Substitutions in an antibody Fv directed at an HPr-like protein

The site on the putative catabolite repression HPr-like protein of Kyrpidia spormannii posed a problem of mixed chemistry. Its largely helical surface set acidic and basic side chains among exposed hydrophobic ones, so a binder had to cover nonpolar patches while accommodating the charges beside them. All structures and outcomes described here were predicted by a model rather than measured, and real binding could differ.

Target sequence: MMTVQYLYSETVTVQRALTPEQTLEIVRMATRYDSEIQFRKYFFQGEAPLGGLTREANGKSVLGMLSLNLAKGDRVEIMTYGTDGDVALRTMVDFLQET

Starting Fv: VH: EVQLVQSGAEVKKPGASVKVSCKASGYTSTHDYVYWVRQAPGQGLEWIGEIPLLTGKTNFNEKFKSRATLTVDTSTSTAYLELSSLRSEDTAVYYCARYLAGYYWGQGTLVTVSS VL: DIQMTQSPSSLSASVGDRVTITCKASQNVEIFVAWFQQKPGKAPKGLIYSTSFLQSGVPSRFSGSGSGTDFTLTISSLQPEDFATYYCQQDLYLPSTFGQGTKVEIK

In silico complex, binder last:
């Protein structure tokens, strides 16, 4: 029995518009981790944030992740919860920061 | 295009270990996974496990978890499957595969286990 | 483990025929199904991944469709080089699992 590691999170700026193929790759990678993986996209109008408006998706959900329409410049928070959450977070951040 | 070249055929006795290599050439990515799959004579395909290049976090079919080891040497672009405590039912062709916008397979390595 | 059941187990067809092979998953695998071609004595060759994405270098006569539990590989006009065994695979849940194969033979 191991001590559960808790919430890990990092906010990144998406470096490229993700094709559907690349979004599916995120889901494939996410399904390999026991941790919960959540993506939260923040919305802006011009340079101003839209008062707490967000869209969230389960990183293991095809429809959820496709619905985010991640584009270059989007600010996305990735949150992981579970024993392999730090490795899961590293995987997701590295993929989103690849140009 | 990714090309995967595997080590040559092996003949082993029960109880021994075998280590199969899988060398990649061409394009590779840190997001690649190396899969290992086997096919017993006249039978279908059986997934053994996988190792992602970025993290090295292996996943195994529970059937093999106690006897299989997957490693990657990034300096030589070579992945390895080691299977210990061999039995006659481990006789099969062992394939590596890489996932990079689809599946690309090595040529296979026949491992024969006979007493 | 998720069972992948292919239909038919074998079929006979002529050059030019439209061939359809189905694969049923025992649980919802969303869209994470791939199709492979294997000729005797050779390694499998990837054809389709994520249900409908054609791998690079694969002829456009191959196509895939489906979602959830029901998946189809279609060869729109069978060619002499297409006589082989075809496998489906789900790769959403571990262990990844394969169908038992469909042998396509010349009529």
């Amino acid at each position: 029995m191991m001590t559960v590691q808790y919430l890990y999170s990092e906010t990144v700026t998406v470096q490229r518009a993700l094709t559907p193929e690349q979004t599916l790759e995120i889901v494939r990678m996410a399904t390999r981790y026991d941790s919960e993986i959540q993506f939260r996209k923040y919305f802006f109008q011009g340079e101003a944030p839209l008062g707490g408006l967000t869209r969230e998706a389960n990183g293991k959900s095809v429809l959820g992740m496709l619905s985010l329409n991640l584009a270059k410049g989007d600010r996305v928070e990735i949150m992981t919860y579970g024993t392999d959450g730090d490795v899961a977070l590293r995987t997701m951040v590295d993929f989103l920061q690849e140009t | 295009e990714v090309q995967l070249v595997q080590s040559g055929a092996e003949v082993k006795k029960p109880g021994a270990s075998v280590k199969v290599s899988c060398k990649a050439s061409g394009y590779t990515s840190t997001h690649d996974y190396v899969y290992w799959v086997r096919q017993a004579p006249g039978q279908g395909l059986e997934w053994i496990g996988e190792i992602p290049l970025l993290t090295g976090k292996t996943n195994f079919n529970e059937k093999f978890k106690s006897r299989a080891t997957l490693t990657v040497d990034t300096s030589t672009s070579t992945a390895y499957l080691e299977l210990s405590s061999l039995r006659s039912e481990d006789t099969a062709v062992y394939y590596c595969a890489r996932y990079l916008a689809g599946y690309y397979w090595g040529q296979g390595t026949l491992v024969t286990v006979s007493s | 483990d998720i069972q992948m059941t292919q239909s038919p187990s074998s079929l006979s067809a002529s050059v030019g025929d439209r061939v359809t092979i189905t694969c049923k998953a025992s649980q919802n695998v969303e869209i994470f199904v791939a199709w492979f071609q294997q000729k005797p004595g050779k390694a499998p060759k990837g054809l389709i991944y994520s249900t409908s994405f054609l791998q690079s270098g694969v002829p456009s006569r191959f196509s895939g469709s489906g979602s959830g539990t029901d998946f189809t590989l279609t060869i729109s006009s069978l060619q002499p080089e297409d006589f082989a065994t075809y496998y489906c695979q789900q790769d959403l849940y571990l262990p990844s699992t394969f169908g038992q194969g469909t042998k396509v033979e010349i009529k």

Residues were numbered sequentially along each chain, without an antibody numbering scheme. Each round was built on and compared with the best design up to that point, called the baseline.

Round 1. Light-chain L92R came out far ahead in the prediction and became the baseline. In CDR-L3, the leucine had rested against target T31. The arginine kept that contact and added a hydrogen bond to the backbone of target K60. The gain probably arose because arginine combines a nonpolar stem with a tip that can donate hydrogen bonds at a distance.

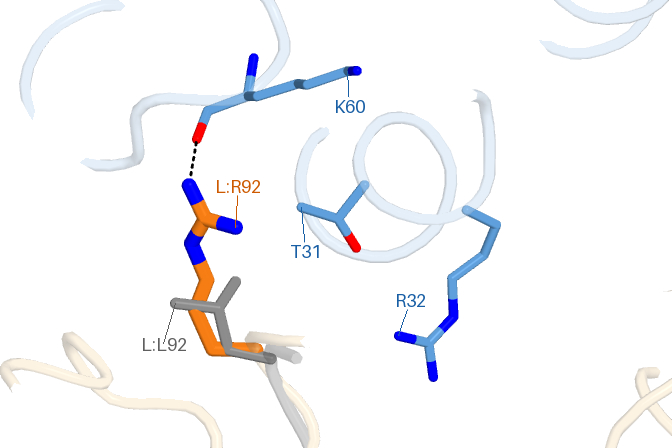
Light-chain L92R is shown near target T31, R32 and K60, with the old side chain in gray, the new one in orange and target residues in blue. Only one of the repeated predictions is pictured each time, with dashes for its possible hydrogen bonds; only those that persist from model to model count as bonds in the text.

Round 2. With heavy-chain Y99E, the modelled interaction got weaker, and the tyrosine stayed. This CDR-H3 residue had packed against target R28. Glutamate preserved the packing and formed a salt bridge with R28, but also brought a negative charge close to target E25. That repulsion, perhaps with the loss of the ring, apparently outweighed the new ion pair.

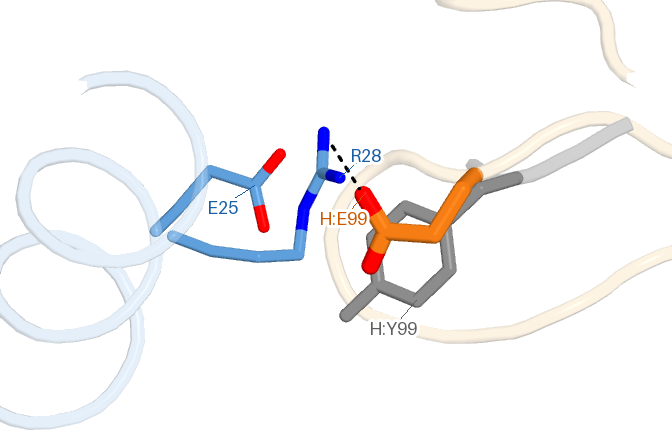
Heavy-chain Y99E is shown with target E25 and R28.

Round 3. Heavy-chain Y99H left the prediction about level and was not adopted. Like tyrosine, histidine lay against target R28. It also hydrogen-bonded to target E25, while heavy-chain Y33 gained contact with target M29. A polar ring without a negative charge seemed acceptable here, although the added contacts brought no clear benefit.

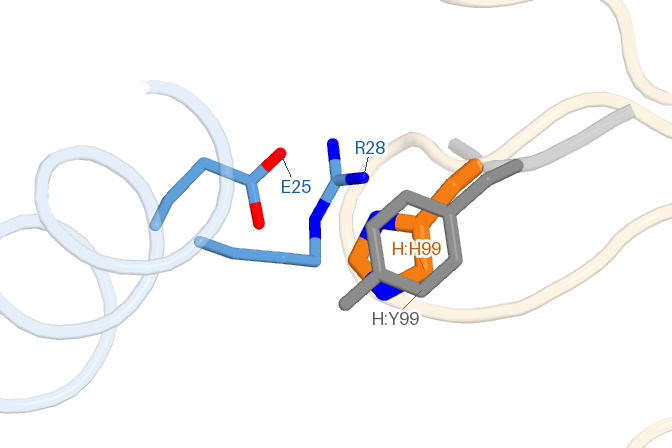
Heavy-chain Y99H appears beside target E25 and R28.

Round 4. Heavy-chain H31F strengthened the modelled interaction and was carried forward. The CDR-H1 histidine had touched target D94 and F95 and hydrogen-bonded to D94. Phenylalanine gave up that bond but spread across target M29, D94, F95 and E98. A larger nonpolar ring plausibly suited the methionine and phenylalanine there, enough to offset both the lost bond and a lost contact between heavy-chain L54 and target D94.

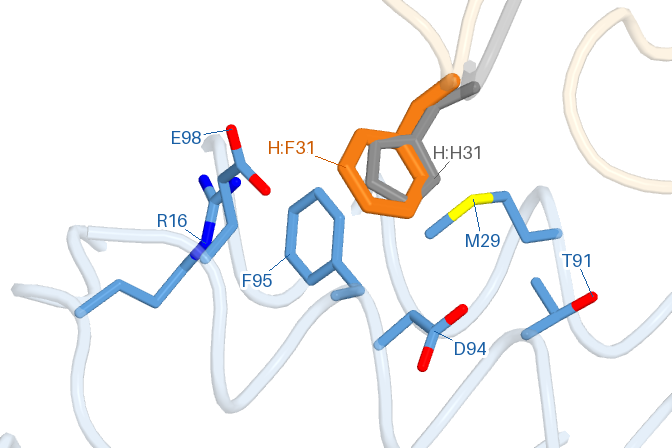
Heavy-chain H31F is shown among target residues including M29, D94, F95 and E98.

Round 5. Light-chain F53L made little difference to the prediction, so the baseline stood. The CDR-L2 phenylalanine had contacted target E21 and L24, whereas leucine reached only E21. The ring's contact with L24 therefore appeared to contribute little.

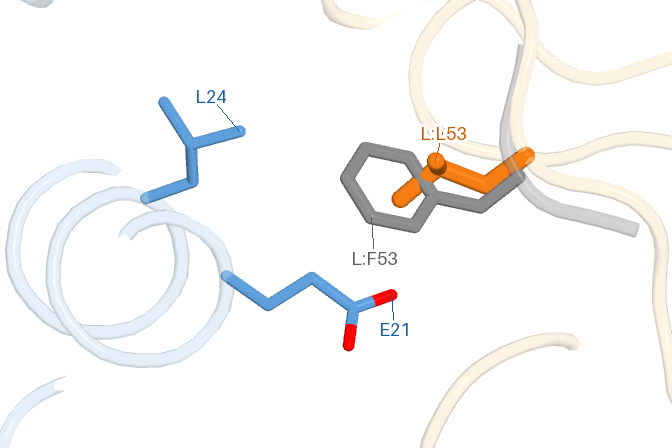
Light-chain F53L is drawn with target E21 and L24.

Round 6. The combination of heavy-chain F31M, light-chain F32E and light-chain R92Q fell far behind in the prediction and was discarded. The Fv could no longer be placed reliably on the target, leaving the new contacts unknown. The substitutions removed the ring next to target F95, the CDR-L1 ring covering target V27, R28 and V62, and the arginine bonded to target K60. A charge facing two valines may have been costly, but the effects could not be separated.

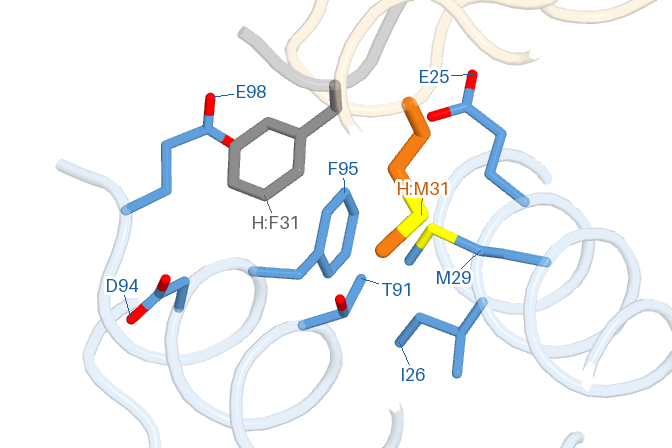
Heavy-chain F31M is shown with target residues including M29, D94, F95 and E98.

Round 7. Heavy-chain Y33N and L54K, together with light-chain L94Y, made the modelled interaction much weaker, and none was kept. In CDR-H1, asparagine only grazed target R32, against which the tyrosine had packed. The CDR-H2 lysine retained contact with target T91 and added a salt bridge to target D94, while light-chain position 94 still touched R32. Among other shifts, heavy-chain K57 traded contacts with target Y33 and D84 for a salt bridge to target D34, and heavy-chain N59 lost its bond to the R32 backbone. Poorer enclosure of R32 was a possible cause, though no substitution was tested alone in this round.

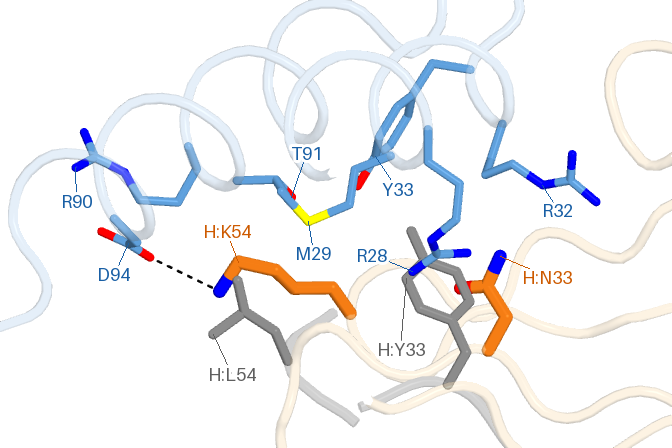
Heavy-chain L54K and Y33N appear with target residues including R32, Y33, T91 and D94.

Round 8. Light-chain Y49E put the design far behind in the prediction and was rejected. This framework tyrosine had both packed against target E21 and hydrogen-bonded to it. With glutamate, the model found no dependable arrangement of the complex. Replacing a hydrogen-bond donor with a carboxylate beside another carboxylate was a likely reason.

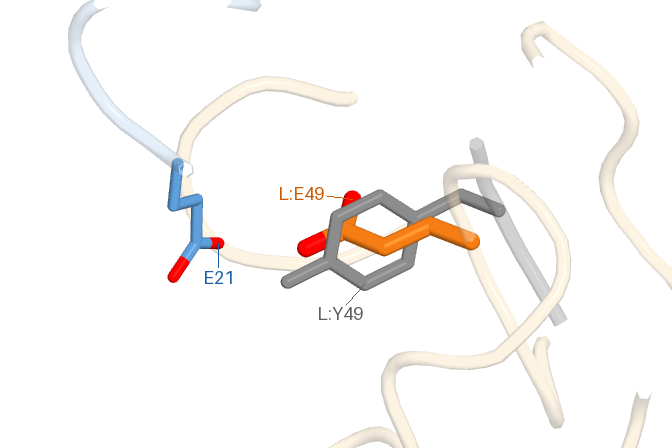
Light-chain Y49E is shown beside target E21.

Round 9. Light-chain D91F came out far behind in the prediction, leaving the baseline unchanged. The CDR-L3 aspartate had held target R32 through a salt bridge and a backbone hydrogen bond. The variant's placement was too uncertain to assign contacts, but phenylalanine could not have paired with the arginine's charge and may also have crowded it.

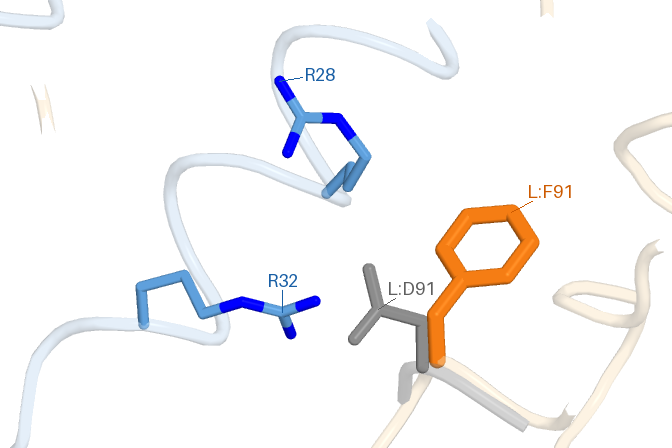
Light-chain D91F is drawn with target R28 and R32.

Round 10. After heavy-chain F31L, the modelled interaction was much weaker, so phenylalanine was retained. Leucine still touched target F95 and E98 but no longer reached M29 or D94. Heavy-chain T55 and K57 also lost contacts, including the K57 salt bridge to target D84, although heavy-chain S29 and Y99 gained hydrogen bonds. Hydrophobicity alone seemed insufficient at position 31, where the breadth of the phenyl ring probably mattered.

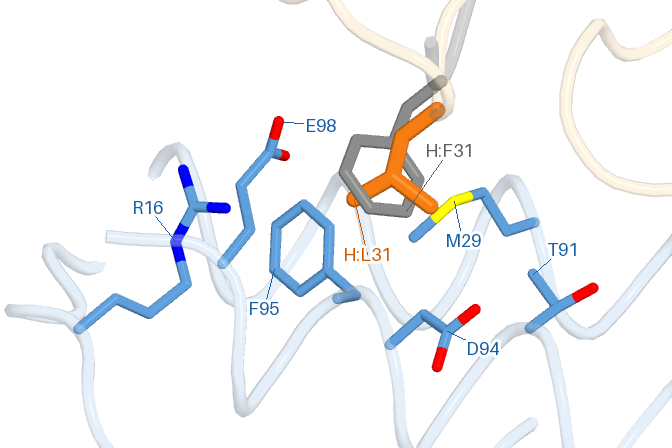
Heavy-chain F31L is shown among target residues including M29, D94, F95 and E98.

Round 11. Heavy-chain T30K and L100Y, combined with light-chain I31V, came out ahead in the prediction and formed the new baseline. Neither heavy-chain position had previously made steady contact with the target. Now K30 in CDR-H1 formed a salt bridge with target E98, and Y100 in CDR-H3 lay against target F95. The smaller CDR-L1 valine kept contact with target L24 but lost V62. In addition, heavy-chain Y99 gained packing and a hydrogen bond with target E25, and light-chain F32 reached target L24. The new charge pair and aromatic contact were plausible contributors, but the gain could be assigned only to the set.

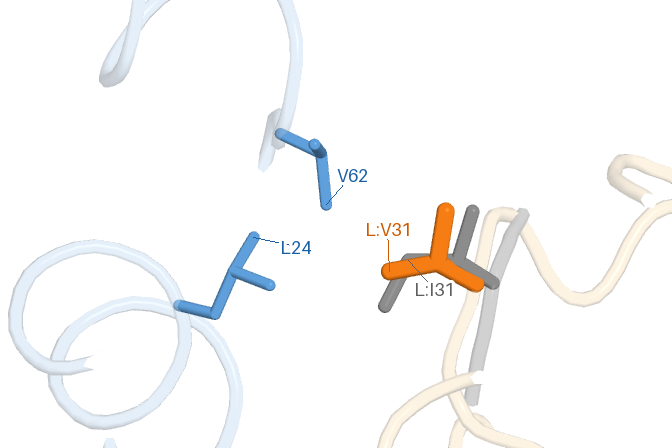
Light-chain I31V appears with target L24 and V62.

Round 12. The prediction was essentially unchanged by light-chain S50I, which was not carried forward. The CDR-L2 serine had only brushed target L24, while isoleucine packed against L24 and E25. Heavy-chain K30 also gained a salt bridge to target D94, and heavy-chain Y33 met target R28. The contacts did not explain why these additions gave no advantage.

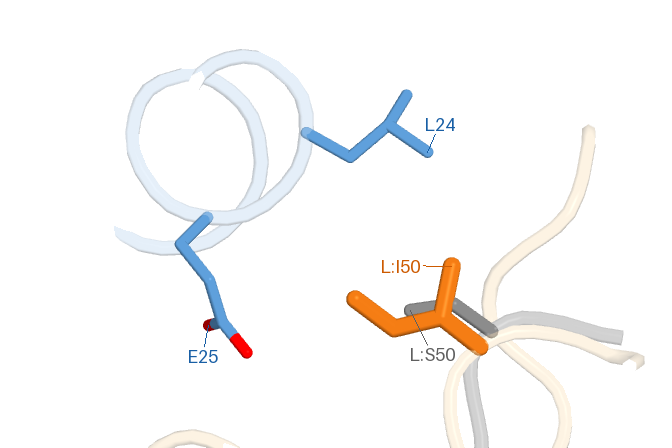
Light-chain S50I is shown with target L24 and E25.

Round 13. Light-chain L94Y, this time alone, weakened the modelled interaction and was dropped. The CDR-L3 tyrosine lay against target R32, which leucine had scarcely reached. However, heavy-chain N59 lost its bond to the R32 backbone, heavy-chain K30 its salt bridge to target E98, and light-chain F32 its contact with target L24. The larger ring may have gained local contact by shifting the rest of the interface.

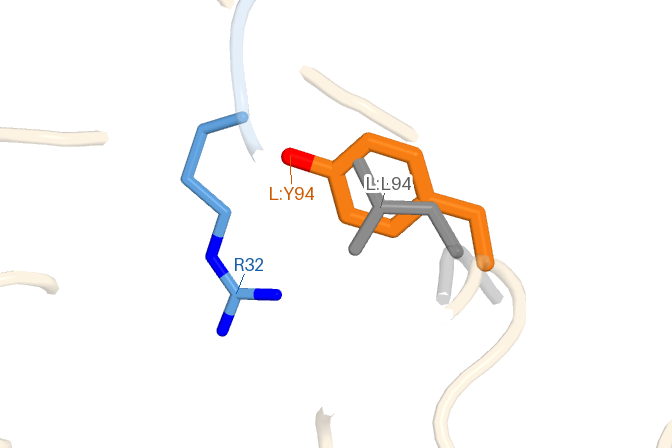
Light-chain L94Y is drawn beside target R32.

Round 14. Light-chain D91T fell behind in the prediction, and the aspartate stayed. Threonine preserved the backbone hydrogen bond with target R32 but lost the salt bridges that aspartate made to R28 and R32 in this baseline. The bond from heavy-chain Y35 to R32 also disappeared. Together with round 9, this suggested that the negative charge mattered, and that a small polar replacement was less disruptive than a bulky nonpolar one.

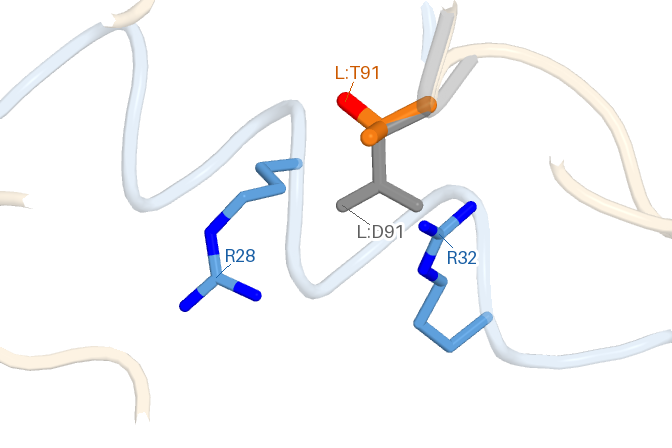
Light-chain D91T appears with target R28 and R32.

Round 15. With heavy-chain F31R, heavy-chain Y100L and light-chain F32M, the modelled interaction got much weaker, and the baseline was kept. Arginine still touched target F95 and formed a salt bridge with E98, but lost the packing against D94. Leucine made no steady contact where tyrosine had met F95, and methionine covered target V27 and R28 but not L24 or V62. Heavy-chain K30 and K57 lost their salt bridges as well. Reduced aromatic coverage was a reasonable explanation, though each substitution's share was unknown.

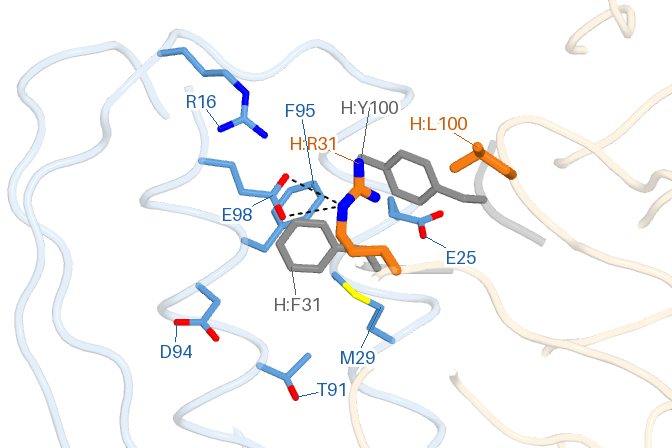
Heavy-chain F31R and Y100L are shown with target residues including M29, D94, F95 and E98.

Round 16. Light-chain Y49S came out behind in the prediction and was set aside. Serine made only marginal contact with target E21, losing the tyrosine's packing and hydrogen bond. Elsewhere, heavy-chain K30 switched from target E98 to D94 and heavy-chain Y35 lost its bond to target R32, among other shifts. Serine was probably too short to serve E21, though it avoided the repulsion proposed for glutamate in round 8.

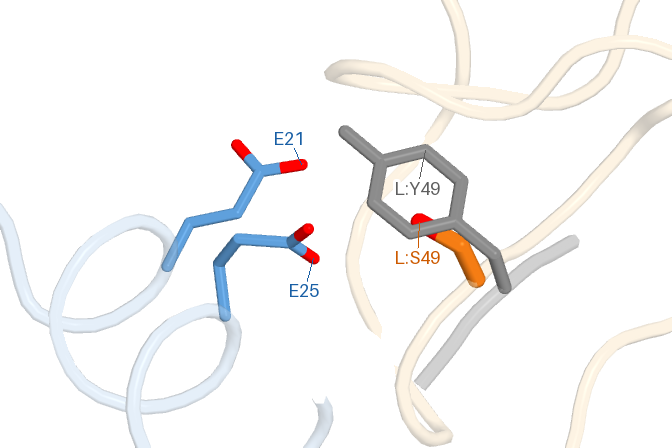
Light-chain Y49S is drawn with target E21 and E25.

Round 17. Light-chain F32W made the modelled interaction weaker and was not kept. Tryptophan contacted the same target residues as phenylalanine: L24, V27, R28 and V62. Next to it, however, light-chain E30 lost its packing and backbone hydrogen bond with target V62, and light-chain V31 lost target L24. The larger ring may have displaced its CDR-L1 neighbors, a cost that a new contact between heavy-chain F31 and target M29 did not appear to repay.

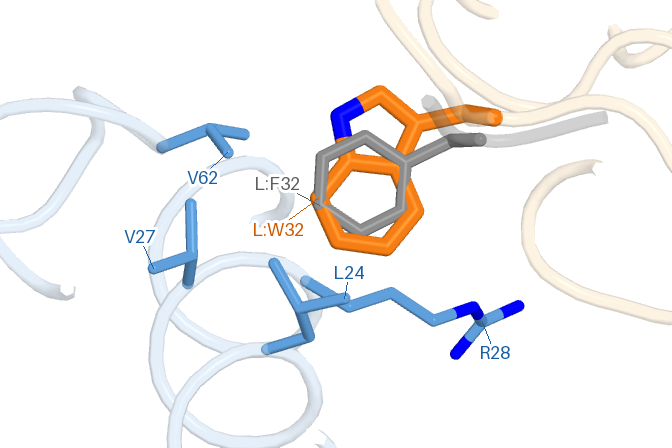
Light-chain F32W is shown with target L24, V27, R28 and V62.

The best design overall was the baseline established in round 11, carrying heavy-chain T30K, H31F and L100Y and light-chain I31V and L92R. It came out far ahead of the starting Fv in the prediction, and its interface was modelled with confidence.

Final Fv: VH: EVQLVQSGAEVKKPGASVKVSCKASGYTSKFDYVYWVRQAPGQGLEWIGEIPLLTGKTNFNEKFKSRATLTVDTSTSTAYLELSSLRSEDTAVYYCARYYAGYYWGQGTLVTVSS VL: DIQMTQSPSSLSASVGDRVTITCKASQNVEVFVAWFQQKPGKAPKGLIYSTSFLQSGVPSRFSGSGSGTDFTLTISSLQPEDFATYYCQQDRYLPSTFGQGTKVEIK

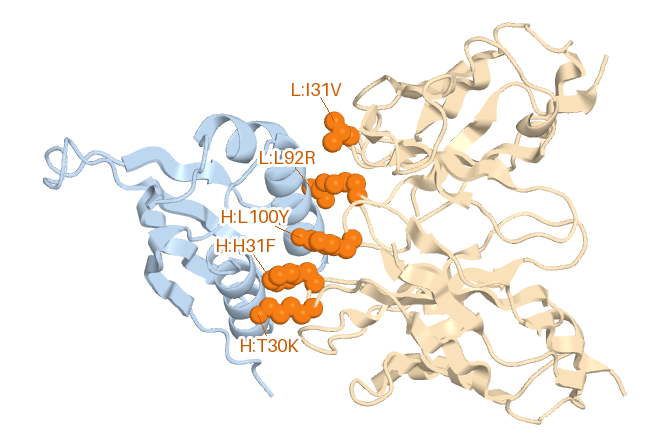
The whole final complex is shown with the target in pale blue, the binder in pale orange and the side chains that differ from the start as orange spheres.

Taken together, the predictions favored a binder that gave the target's charged and backbone groups well-placed partners. Target R28 and R32 were best served by an acid at light-chain 91, with heavy-chain Y33, Y35, E50 and N59 also surrounding R32. Arginine at light-chain 92, reaching the target K60 backbone, gave the largest predicted gain from a single substitution. Tyrosine was preferred at light-chain 49, opposite target E21, and either tyrosine or histidine suited heavy-chain 99, beside target E25 and R28.

On the nonpolar patches, the predictions favored phenylalanine at heavy-chain 31, against target F95, and at light-chain 32, over target L24, V27 and V62. Heavy-chain K30 and Y100 and light-chain V31 were supported only as a group. The predictions disfavored acids near target E21 or E25, leucine in place of the ring at heavy-chain 31, and larger aromatics at light-chain 32, 91 or 94, where extra bulk appeared to disturb contacts already in place.